# Nanobody mutations against an F-BAR domain-containing protein

The target is an F-BAR domain-containing protein from Tetrapoda.

Target sequence: MGEKNNGFDVLYHNMKHGQISTKELSDFMRERSTIEEAYARSMTKLAKSASNYTQLGTFGPVWDVFKTSTEKLAVCHLDLVKKLQELIKELQKYSDEQVKSHKKTKEEVAGTLEAVQNIQSITQALQKAKELYNVKCVDHEKLKKEGAQPKDIEKASLKAGKATESYKRCVEKYAAVKMDFEQKMAETAQVSLSADTLYSITSKHA

Starting nanobody, numbered sequentially: QVQLVESGGGLVQAGGSLRLSCAASGSISVIFAMGWYRQAPGKQRELVAAIEGYFRINYADSVKGRFTLSRDNAKNTVYLQMNSLKPEDTAVYYCNVETVDDYWGQGTQVTVSS

Folding the sequences together gives this model.
């Protein structure tokens, strides 16, 4: 209760970090591939313009060398584009596998998180019901001591009775939810290490 | 199955305030996280603020002290109060709700003029 970080929240954050890092790397490779393809297209166009000079003049053989070398450079950069596209596909496959792993982990721990949410929700409801009970009981006793009209005393008595019933129901529900929470905590294993493994792999390659 | 309705975006002058709202509806199971991401033109989507698990509120460093995230569990709604807005806060803001599946809003534009 005194700690700002819950172990569950820290493990969950690590799961999310891996997904974001994978997307960042994929987006970088995609942009690099776009740049390389634009370069290759420009070099191909330049090489084609050199064809106008390979047939004419004293320097025709030199222009043929420029055309051929420029074409070879364009091909090299297109090969890099192809390799980047292959890496992007592999990264997408890895990302899809990690999404499935994260979903399985979330399914395994969902019952535990629901139990935490339930105990917190009923604790708040119990506090509110206790406060209402105290207020209505004090109002009723005050009217009795002040000698208020019998109708007013009866109305306050009914409101206190309703608040008492609501408080009793909350206490019973709290006890049941607390028992379920304690049982779930006793049954729960450590949060899955799958997210930690993804985080570790992503961090090494970043 | 889960629908997200975002509201509260718009145009505001530097130093102004906006309050974003995201209401989740439909078949809502256990919520692992709720919050906001943003994406400026030409940039990658980044975390702005999220409630993760039950207790942890995680803020981007660039918005700490200026933005406040809150949640209304009864309405399944998350709010982002954005104060002291700067032109660099201009972006499309996306609501994110994480259950077993991951849900994203369609985005709401926030524009901060000089």
């Amino acid at each position: 209760m005194g700690e700002k970080n819950n172990g569950f929240d820290v493990l969950y954050h690590n799961m999310k970090h891996g997904q974001i890092s994978t997307k960042e790397l994929s987006d970088f490779m995609r942009e690099r591939s776009t740049i390389e393809e634009a370069y290759a297209r420009s070099m191909t166009k330049l090489a084609k313009s050199a064809s106008n000079y390979t047939q004419l003049g004293t320097f025709g053989p030199v222009w043929d060398v420029f055309k051929t070398s420029t074409e070879k450079l364009a091909v090299c950069h297109l090969d890099l584009v192809k390799k980047l596209q292959e890496l992007i596909k592999e990264l997408q496959k890895y990302s899809d596998e990690q999404v499935k792993s994260h979903k399985k982990t979330k399914e395994e721990v969902a019952g535990t998180l629901e139990a935490v949410q339930n105990i917190q929700s009923i604790t708040q409801a119990l506090q509110k019901a206790k406060e209402l009970y105290n207020v209505k009981c004090v109002d009723h006793e005050k009217l009795k001591k002040e000698g208020a009209q019998p109708k007013d005393i009866e109305k306050a008595s009914l409101k206190a009775g309703k608040a008492t019933e609501s408080y009793k129901r909350c206490v019973e529900k709290y006890a049941a939810v607390k028992m379920d929470f304690e049982q779930k905590m006793a049954e729960t294993a450590q949060v899955s290490l799958s997210a930690d493994t993804l985080y570790s792999i992503t961090s090494k390659h970043a | 199955q889960v629908q997200l309705v975002e509201s509260g975006g718009g145009l505001v002058q530097a130093g102004g305030s906006l309050r974003l709202s995201c209401a989740a509806s439909g078949s809502i199971s256990v919520i692992f996280a709720m919050g906001w991401y943003r994406q400026a033109p030409g940039k990658q989507r980044e975390l702005v603020a999220a409630i993760e698990g039950y207790f942890r509120i995680n803020y981007a460093d660039s918005v700490k002290g200026r933005f406040t995230l809150s949640r209304d569990n009864a309405k399944n709604t998350v709010y982002l109060q954005m104060n002291s807005l700067k032109p660099e806060d201009t972006a499309v803001y996306y609501c994110n709700v994480e259950t077993v599946d991951d849900y994203w809003g369609q985005g709401t534009q926030v524009t901060v003029s000089s």

All structures and outcomes here are computed rather than measured, with each effect judged by comparing modelled interfaces.

## The three binding loops

Trial 1. The starting binder, the first reference, has no reliable pose and so no assignable contacts. What do Phe32Thr in CDR1 and Thr99Tyr in CDR3 do?

Prediction: The pair underperforms in silico and is dropped. The variant also lacks a reliable pose, leaving no contacts to explain the decline.

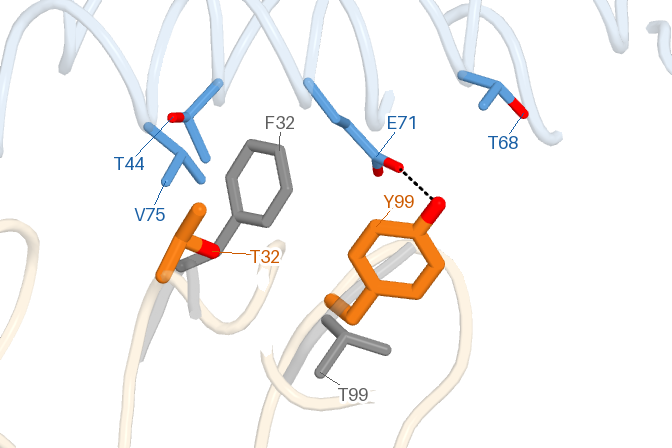
Phe32Thr and Thr99Tyr near target Thr44, Thr68, Glu71 and Val75, with the old binder laid onto the new pose (old side chains gray, new ones orange, target residues blue). The close-ups each come from a single predicted structure, whose polar contacts are dashed; the text goes by what most predictions agree on, which may be fewer bonds.

Trial 2. From the same unplaced reference, what follows from Phe32Trp together with Tyr54Met in CDR2?

Prediction: Predicted affinity increases, and both mutations enter the reference. A defined pose appears, with Trp32 against target Leu11, Tyr12, Met15, Lys106, Val109 and Leu113. Met54 lies against target Val116, Gln117 and Gln120, and its backbone hydrogen-bonds to target Asp9. The broad indole and flexible methionine plausibly suit this largely nonpolar surface between helices, though neither can be credited alone.

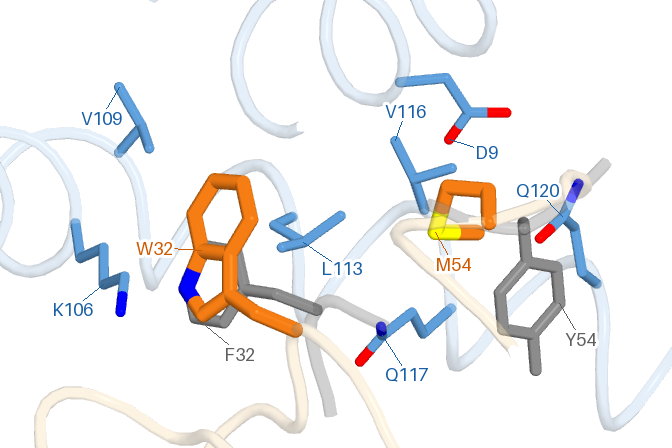
Phe32Trp and Tyr54Met with target Asp9, Lys106, Val109, Leu113, Val116, Gln117 and Gln120.

Trial 3. Binder Ile31 makes a backbone hydrogen bond to target Gln117. Binder Phe55 makes one to target Asp9 and rests on target Asn5 and Gln120. How do Ile31Leu and Phe55Ser fare?

Prediction: They are predicted to be very damaging, and the reference stays. The model no longer places the binder with confidence. Losing the aromatic ring may be responsible, but the altered branching at 31 could also contribute.

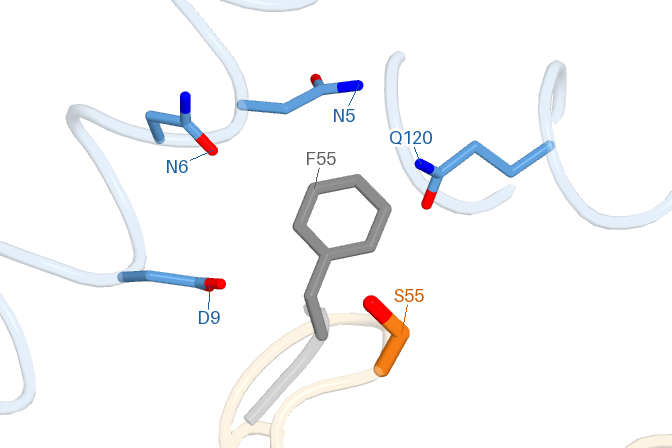
Phe55Ser, laid onto the earlier pose, near target Asn5, Asn6, Asp9 and Gln120.

## The CDR2 loop

Trial 4. Binder Glu52 lies against target Tyr12. What is the effect of Glu52Leu?

Prediction: Leucine is expected to reduce affinity and is not kept. It contacts target Asp9 and Tyr12, and the pose shifts. Binder Tyr37 reaches target Lys16 and Ile20, and binder Gln44 bonds to target Glu24, but Met54 loses its backbone bond to target Asp9. A bulky nonpolar group probably makes a poor neighbour for that carboxylate.

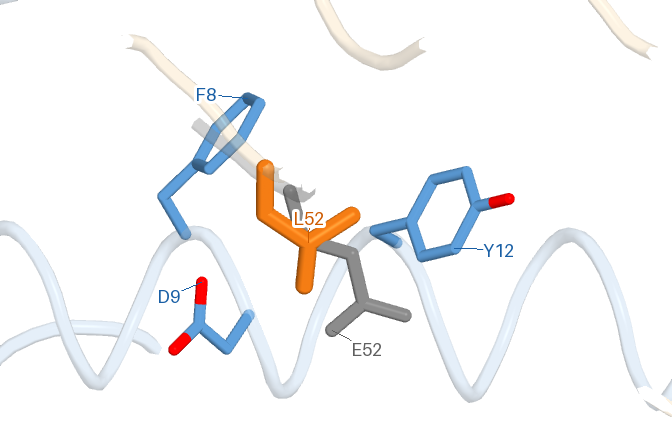
Glu52Leu near target Phe8, Asp9 and Tyr12, with the old binder laid onto the new pose.

Trial 5. Binder Glu52 still touches target Tyr12, while binder Arg56 leans on target His13. What happens with Glu52Ser and Arg56Glu?

Prediction: This variant outperforms the reference in silico and replaces it. Ser52 hydrogen-bonds to target Asp9, and the binder's Gly53 backbone bonds to target Gln117. Met54 trades its backbone bond for packing against target Phe8 and Asp9. A small hydroxyl seems a better partner for Asp9 than glutamate or leucine. Glu56 puts a like charge near Asp9, so it may simply be carried along; the two effects are not separated.

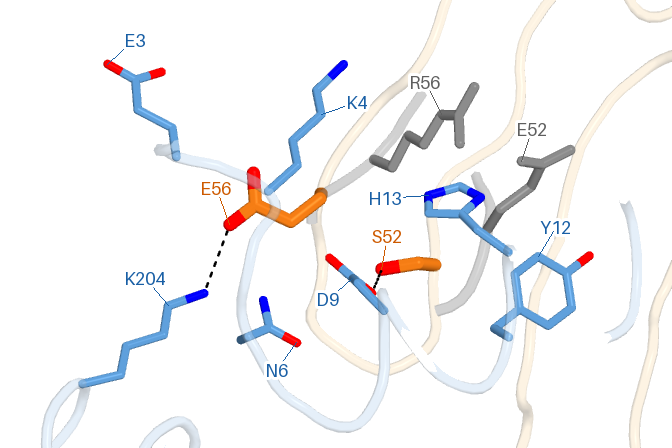
Glu52Ser and Arg56Glu with target Glu3, Lys4, Asn6, Asp9, Tyr12, His13 and Lys204.

## CDR1, CDR3 and their neighbours

Trial 6. Binder Trp32 covers target Phe8, Leu11, Tyr12, Lys106, Val109 and Leu113, and binder Ala33 touches target Tyr12. How does the design respond to Trp32Tyr and Ala33Trp?

Prediction: Predicted affinity decreases, so both are discarded. Tyr32 bonds to the target's Lys106 backbone but no longer reaches Phe8, Leu11 or Val109, while Trp33 meets target Tyr12 and His13. The pose moves, adding framework contacts but breaking others, including binder Glu98's hydrogen bond to target Tyr12. Thinner packing at 32, crowding at 33, or both may be the cause.

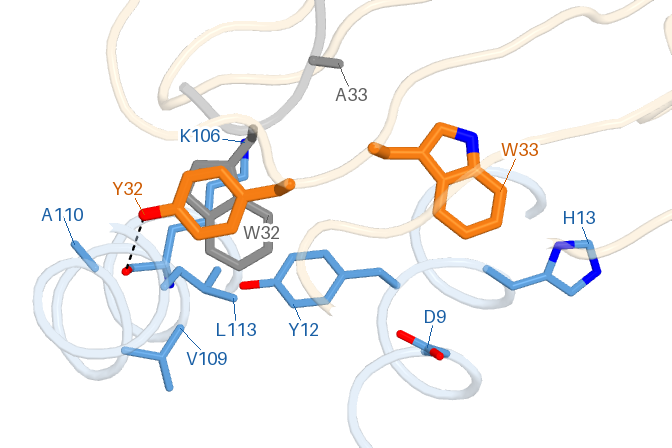
Trp32Tyr and Ala33Trp with target Asp9, Tyr12, His13, Lys106, Val109, Ala110 and Leu113.

Trial 7. Binder Asp102 in CDR3 has no consistent contact with the target. What does Asp102Tyr do?

Prediction: It is predicted to be strongly harmful and is left out. Tyr102 hydrogen-bonds to target Gln19, Trp32 gains target Met15, and Phe55 loses target Gln117. These small changes do not explain so large a drop. The aspartate might support the loop's shape or complement nearby target lysines from a distance.

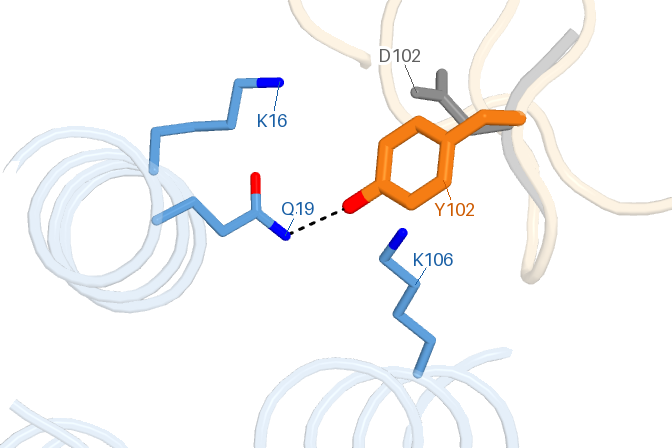
Asp102Tyr with target Lys16, Gln19 and Lys106.

Trial 8. Binder Ala33 sits against target Tyr12, and the backbone of binder Thr99 bonds to target Lys106. What comes of Ala33Leu with Thr99Ile?

Prediction: The pair underperforms badly in silico, leaving the reference unchanged. No dependable pose remains. Leucine may crowd target Tyr12, as tryptophan may have done, or isoleucine may disturb CDR3.

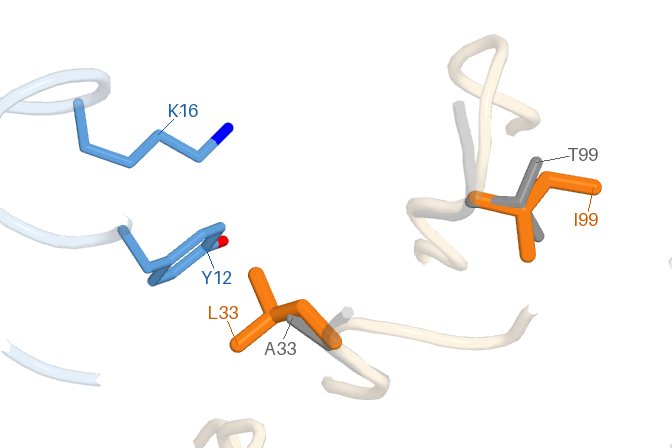
Ala33Leu and Thr99Ile, laid onto the earlier pose, near target Tyr12 and Lys16.

Trial 9. Binder Ile31 bonds to target Gln117 through its backbone, and binder Met54 nestles against target Asn6, Phe8, Asp9 and Val116. How do Ile31Arg and Met54Thr compare?

Prediction: They are expected to reduce affinity sharply and are not adopted. The binder's placement becomes uncertain. Threonine is probably too short to replace methionine's packing, and a long, charged arginine may fit poorly at 31.

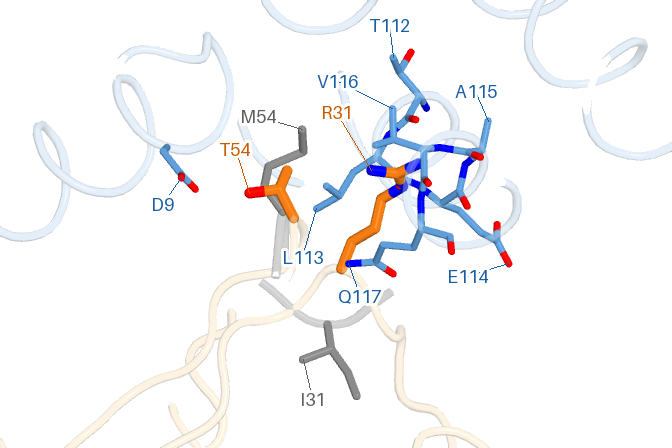
Ile31Arg and Met54Thr, laid onto the earlier pose, near target Asp9 and the stretch from Thr112 to Gln117.

Trial 10. Binder Glu98 forms salt bridges with target Lys16 and Lys106, and both touches and hydrogen-bonds to target Tyr12. What is the result of Glu98Gln?

Prediction: Predicted affinity decreases steeply, and Glu98 stays. The variant has no trustworthy pose. Glutamine keeps nearly the same shape and can still hydrogen-bond, so the negative charge between the two lysines is probably what matters.

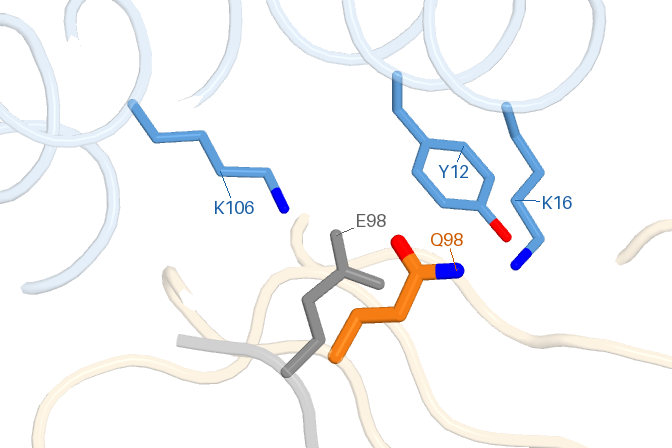
Glu98Gln with target Tyr12, Lys16 and Lys106.

## CDR2 and the flanking loops

Trial 11. Binder Gly53 contributes only a backbone hydrogen bond to target Gln117. What does Gly53Pro change?

Prediction: Proline is predicted to be advantageous and joins the reference. It keeps that bond while its ring settles against target Phe8, Asp9, Tyr12 and Leu113. Met54 regains its backbone bond to target Asp9, although Glu98 loses contact with target Tyr12. The ring likely fills a small nonpolar hollow and may also stiffen the loop.

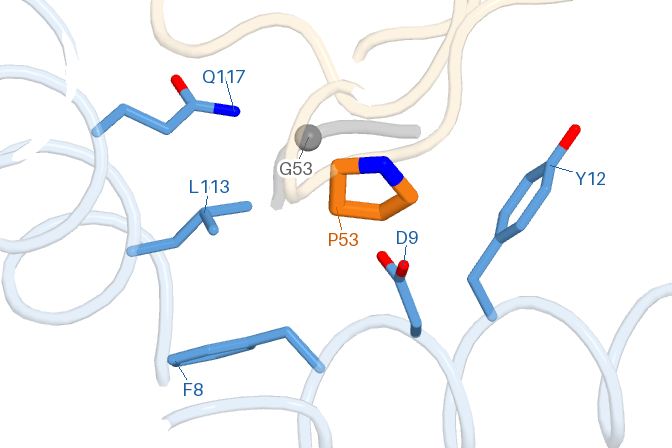
Gly53Pro with target Phe8, Asp9, Tyr12, Leu113 and Gln117.

Trial 12. Binder Ile31 has its backbone bond to target Gln117, and binder Phe55 lies across target Gln117 and Gln120. What follows from Ile31Ala and Phe55Val?

Prediction: The combination is predicted to be harmful and is set aside. Ala31 preserves the bond and Glu98 touches target Tyr12 again, but Val55 only grazes the two glutamines. Lost ring packing is the likelier cause, consistent with Phe55Ser, although position 31 changes in both trials.

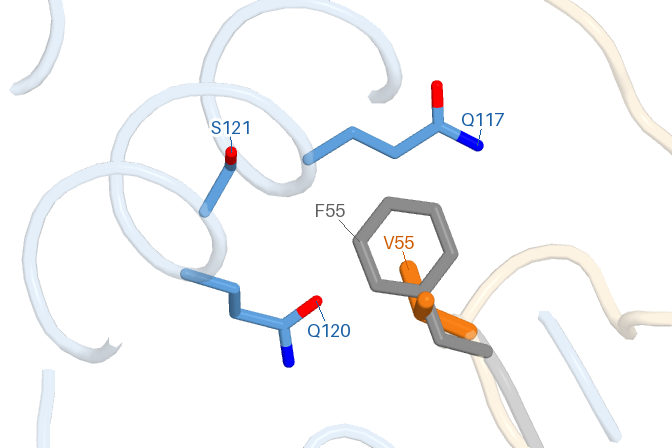
Phe55Val with target Gln117, Gln120 and Ser121.

Trial 13. Binder Val30 in CDR1 contacts target Ala110, Leu113 and Glu114, while binder Glu98 pairs with target Lys16 and Lys106. How do Val30Thr and Glu98Arg fare?

Prediction: Predicted affinity decreases greatly, and neither is retained. The model cannot settle on a pose. Arginine between two lysines should be repelled, which fits the Glu98Gln result, and any cost of the more polar Thr30 cannot be separated out.

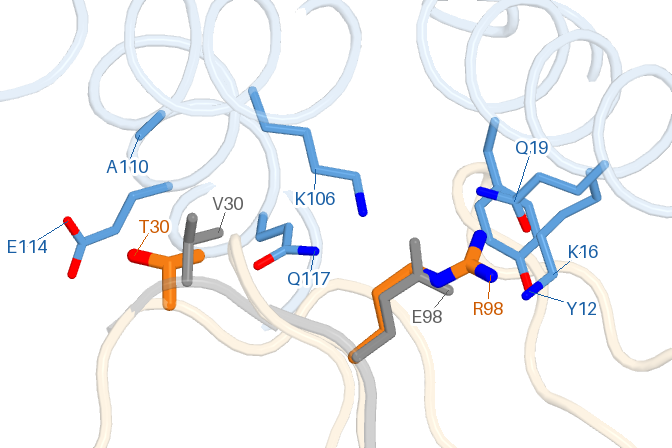
Val30Thr and Glu98Arg, laid onto the earlier pose, near target Tyr12, Lys16, Gln19, Lys106, Ala110, Glu114 and Gln117.

Trial 14. Binder Pro53 sits among target Phe8, Asp9, Tyr12 and Leu113, with a backbone bond to target Gln117. What is the effect of Pro53Asn?

Prediction: Asparagine is predicted to be severely damaging, so proline remains. No convincing pose survives. A polar amide probably suits this mostly nonpolar hollow poorly, and it lacks proline's backbone constraint.

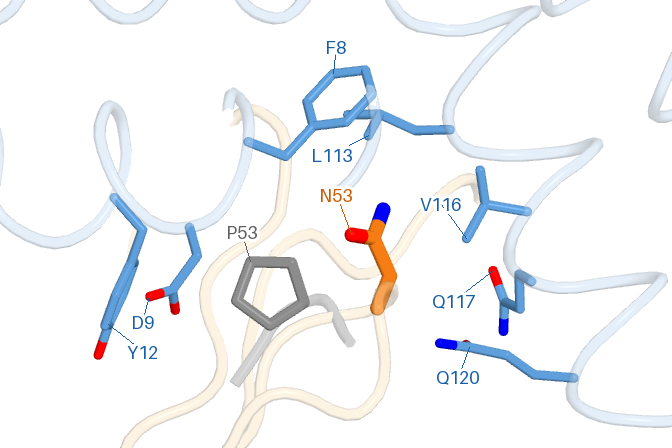
Pro53Asn with target Phe8, Asp9, Tyr12, Leu113, Val116, Gln117 and Gln120.

Trial 15. Binder Ala33 touches target Tyr12, and binder Pro53 occupies the neighbouring hollow. What happens with Ala33Leu and Pro53Trp?

Prediction: The variant underperforms by a wide margin in silico and is dropped. Its pose is unresolved. Both side chains grow next to target Tyr12, so crowding is plausible at either position.

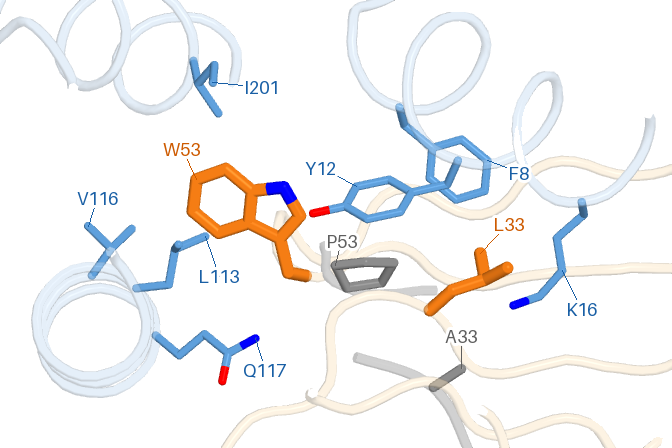
Ala33Leu and Pro53Trp with target Phe8, Tyr12, Lys16, Leu113, Val116, Gln117 and Ile201.

## The interface as a whole

The best design comes from trial 11 and carries Phe32Trp, Glu52Ser, Gly53Pro, Tyr54Met and Arg56Glu. It far outperforms the start in silico, with moderate confidence in its modelled interface.

Final sequence: QVQLVESGGGLVQAGGSLRLSCAASGSISVIWAMGWYRQAPGKQRELVAAISPMFEINYADSVKGRFTLSRDNAKNTVYLQMNSLKPEDTAVYYCNVETVDDYWGQGTQVTVSS

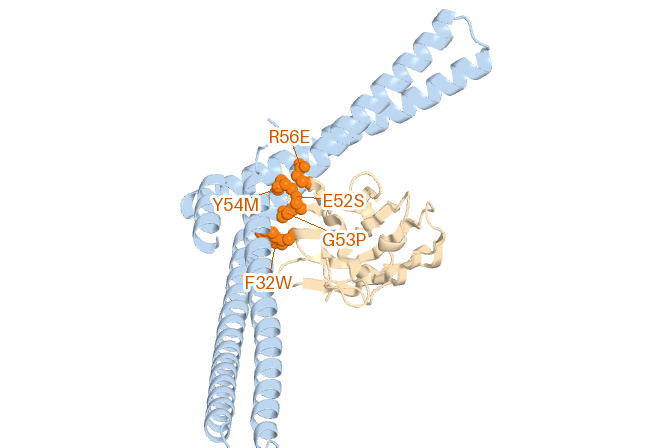
The final complex, with the target pale blue, the binder pale orange and the side chains that differ from the start as orange spheres.

The predictions favor nonpolar packing around target Phe8, Tyr12 and Leu113, supplied by a large aromatic at binder position 32, a compact proline at 53 and a long, flexible methionine at 54. Beside these, they favor a small hydrogen-bond donor at 52 for target Asp9 and a ring at 55 over target Gln117 and Gln120. Of these preferences, only proline's advantage is shown by single mutations.

In CDR3, the predictions favor negative charge. Glu98 bridges target Lys16 and Lys106, Asp101 (never varied) pairs with target Lys103, and Asp102 is worth keeping despite having no steady partner.

The changes to avoid, as modelled, are removing the charge at 98 or placing leucine at 52, asparagine at 53 or tyrosine at 102. Enlarging Ala33, replacing Ile31 and shrinking positions 32, 54 or 55 also look unfavorable, though that evidence comes only from paired mutations.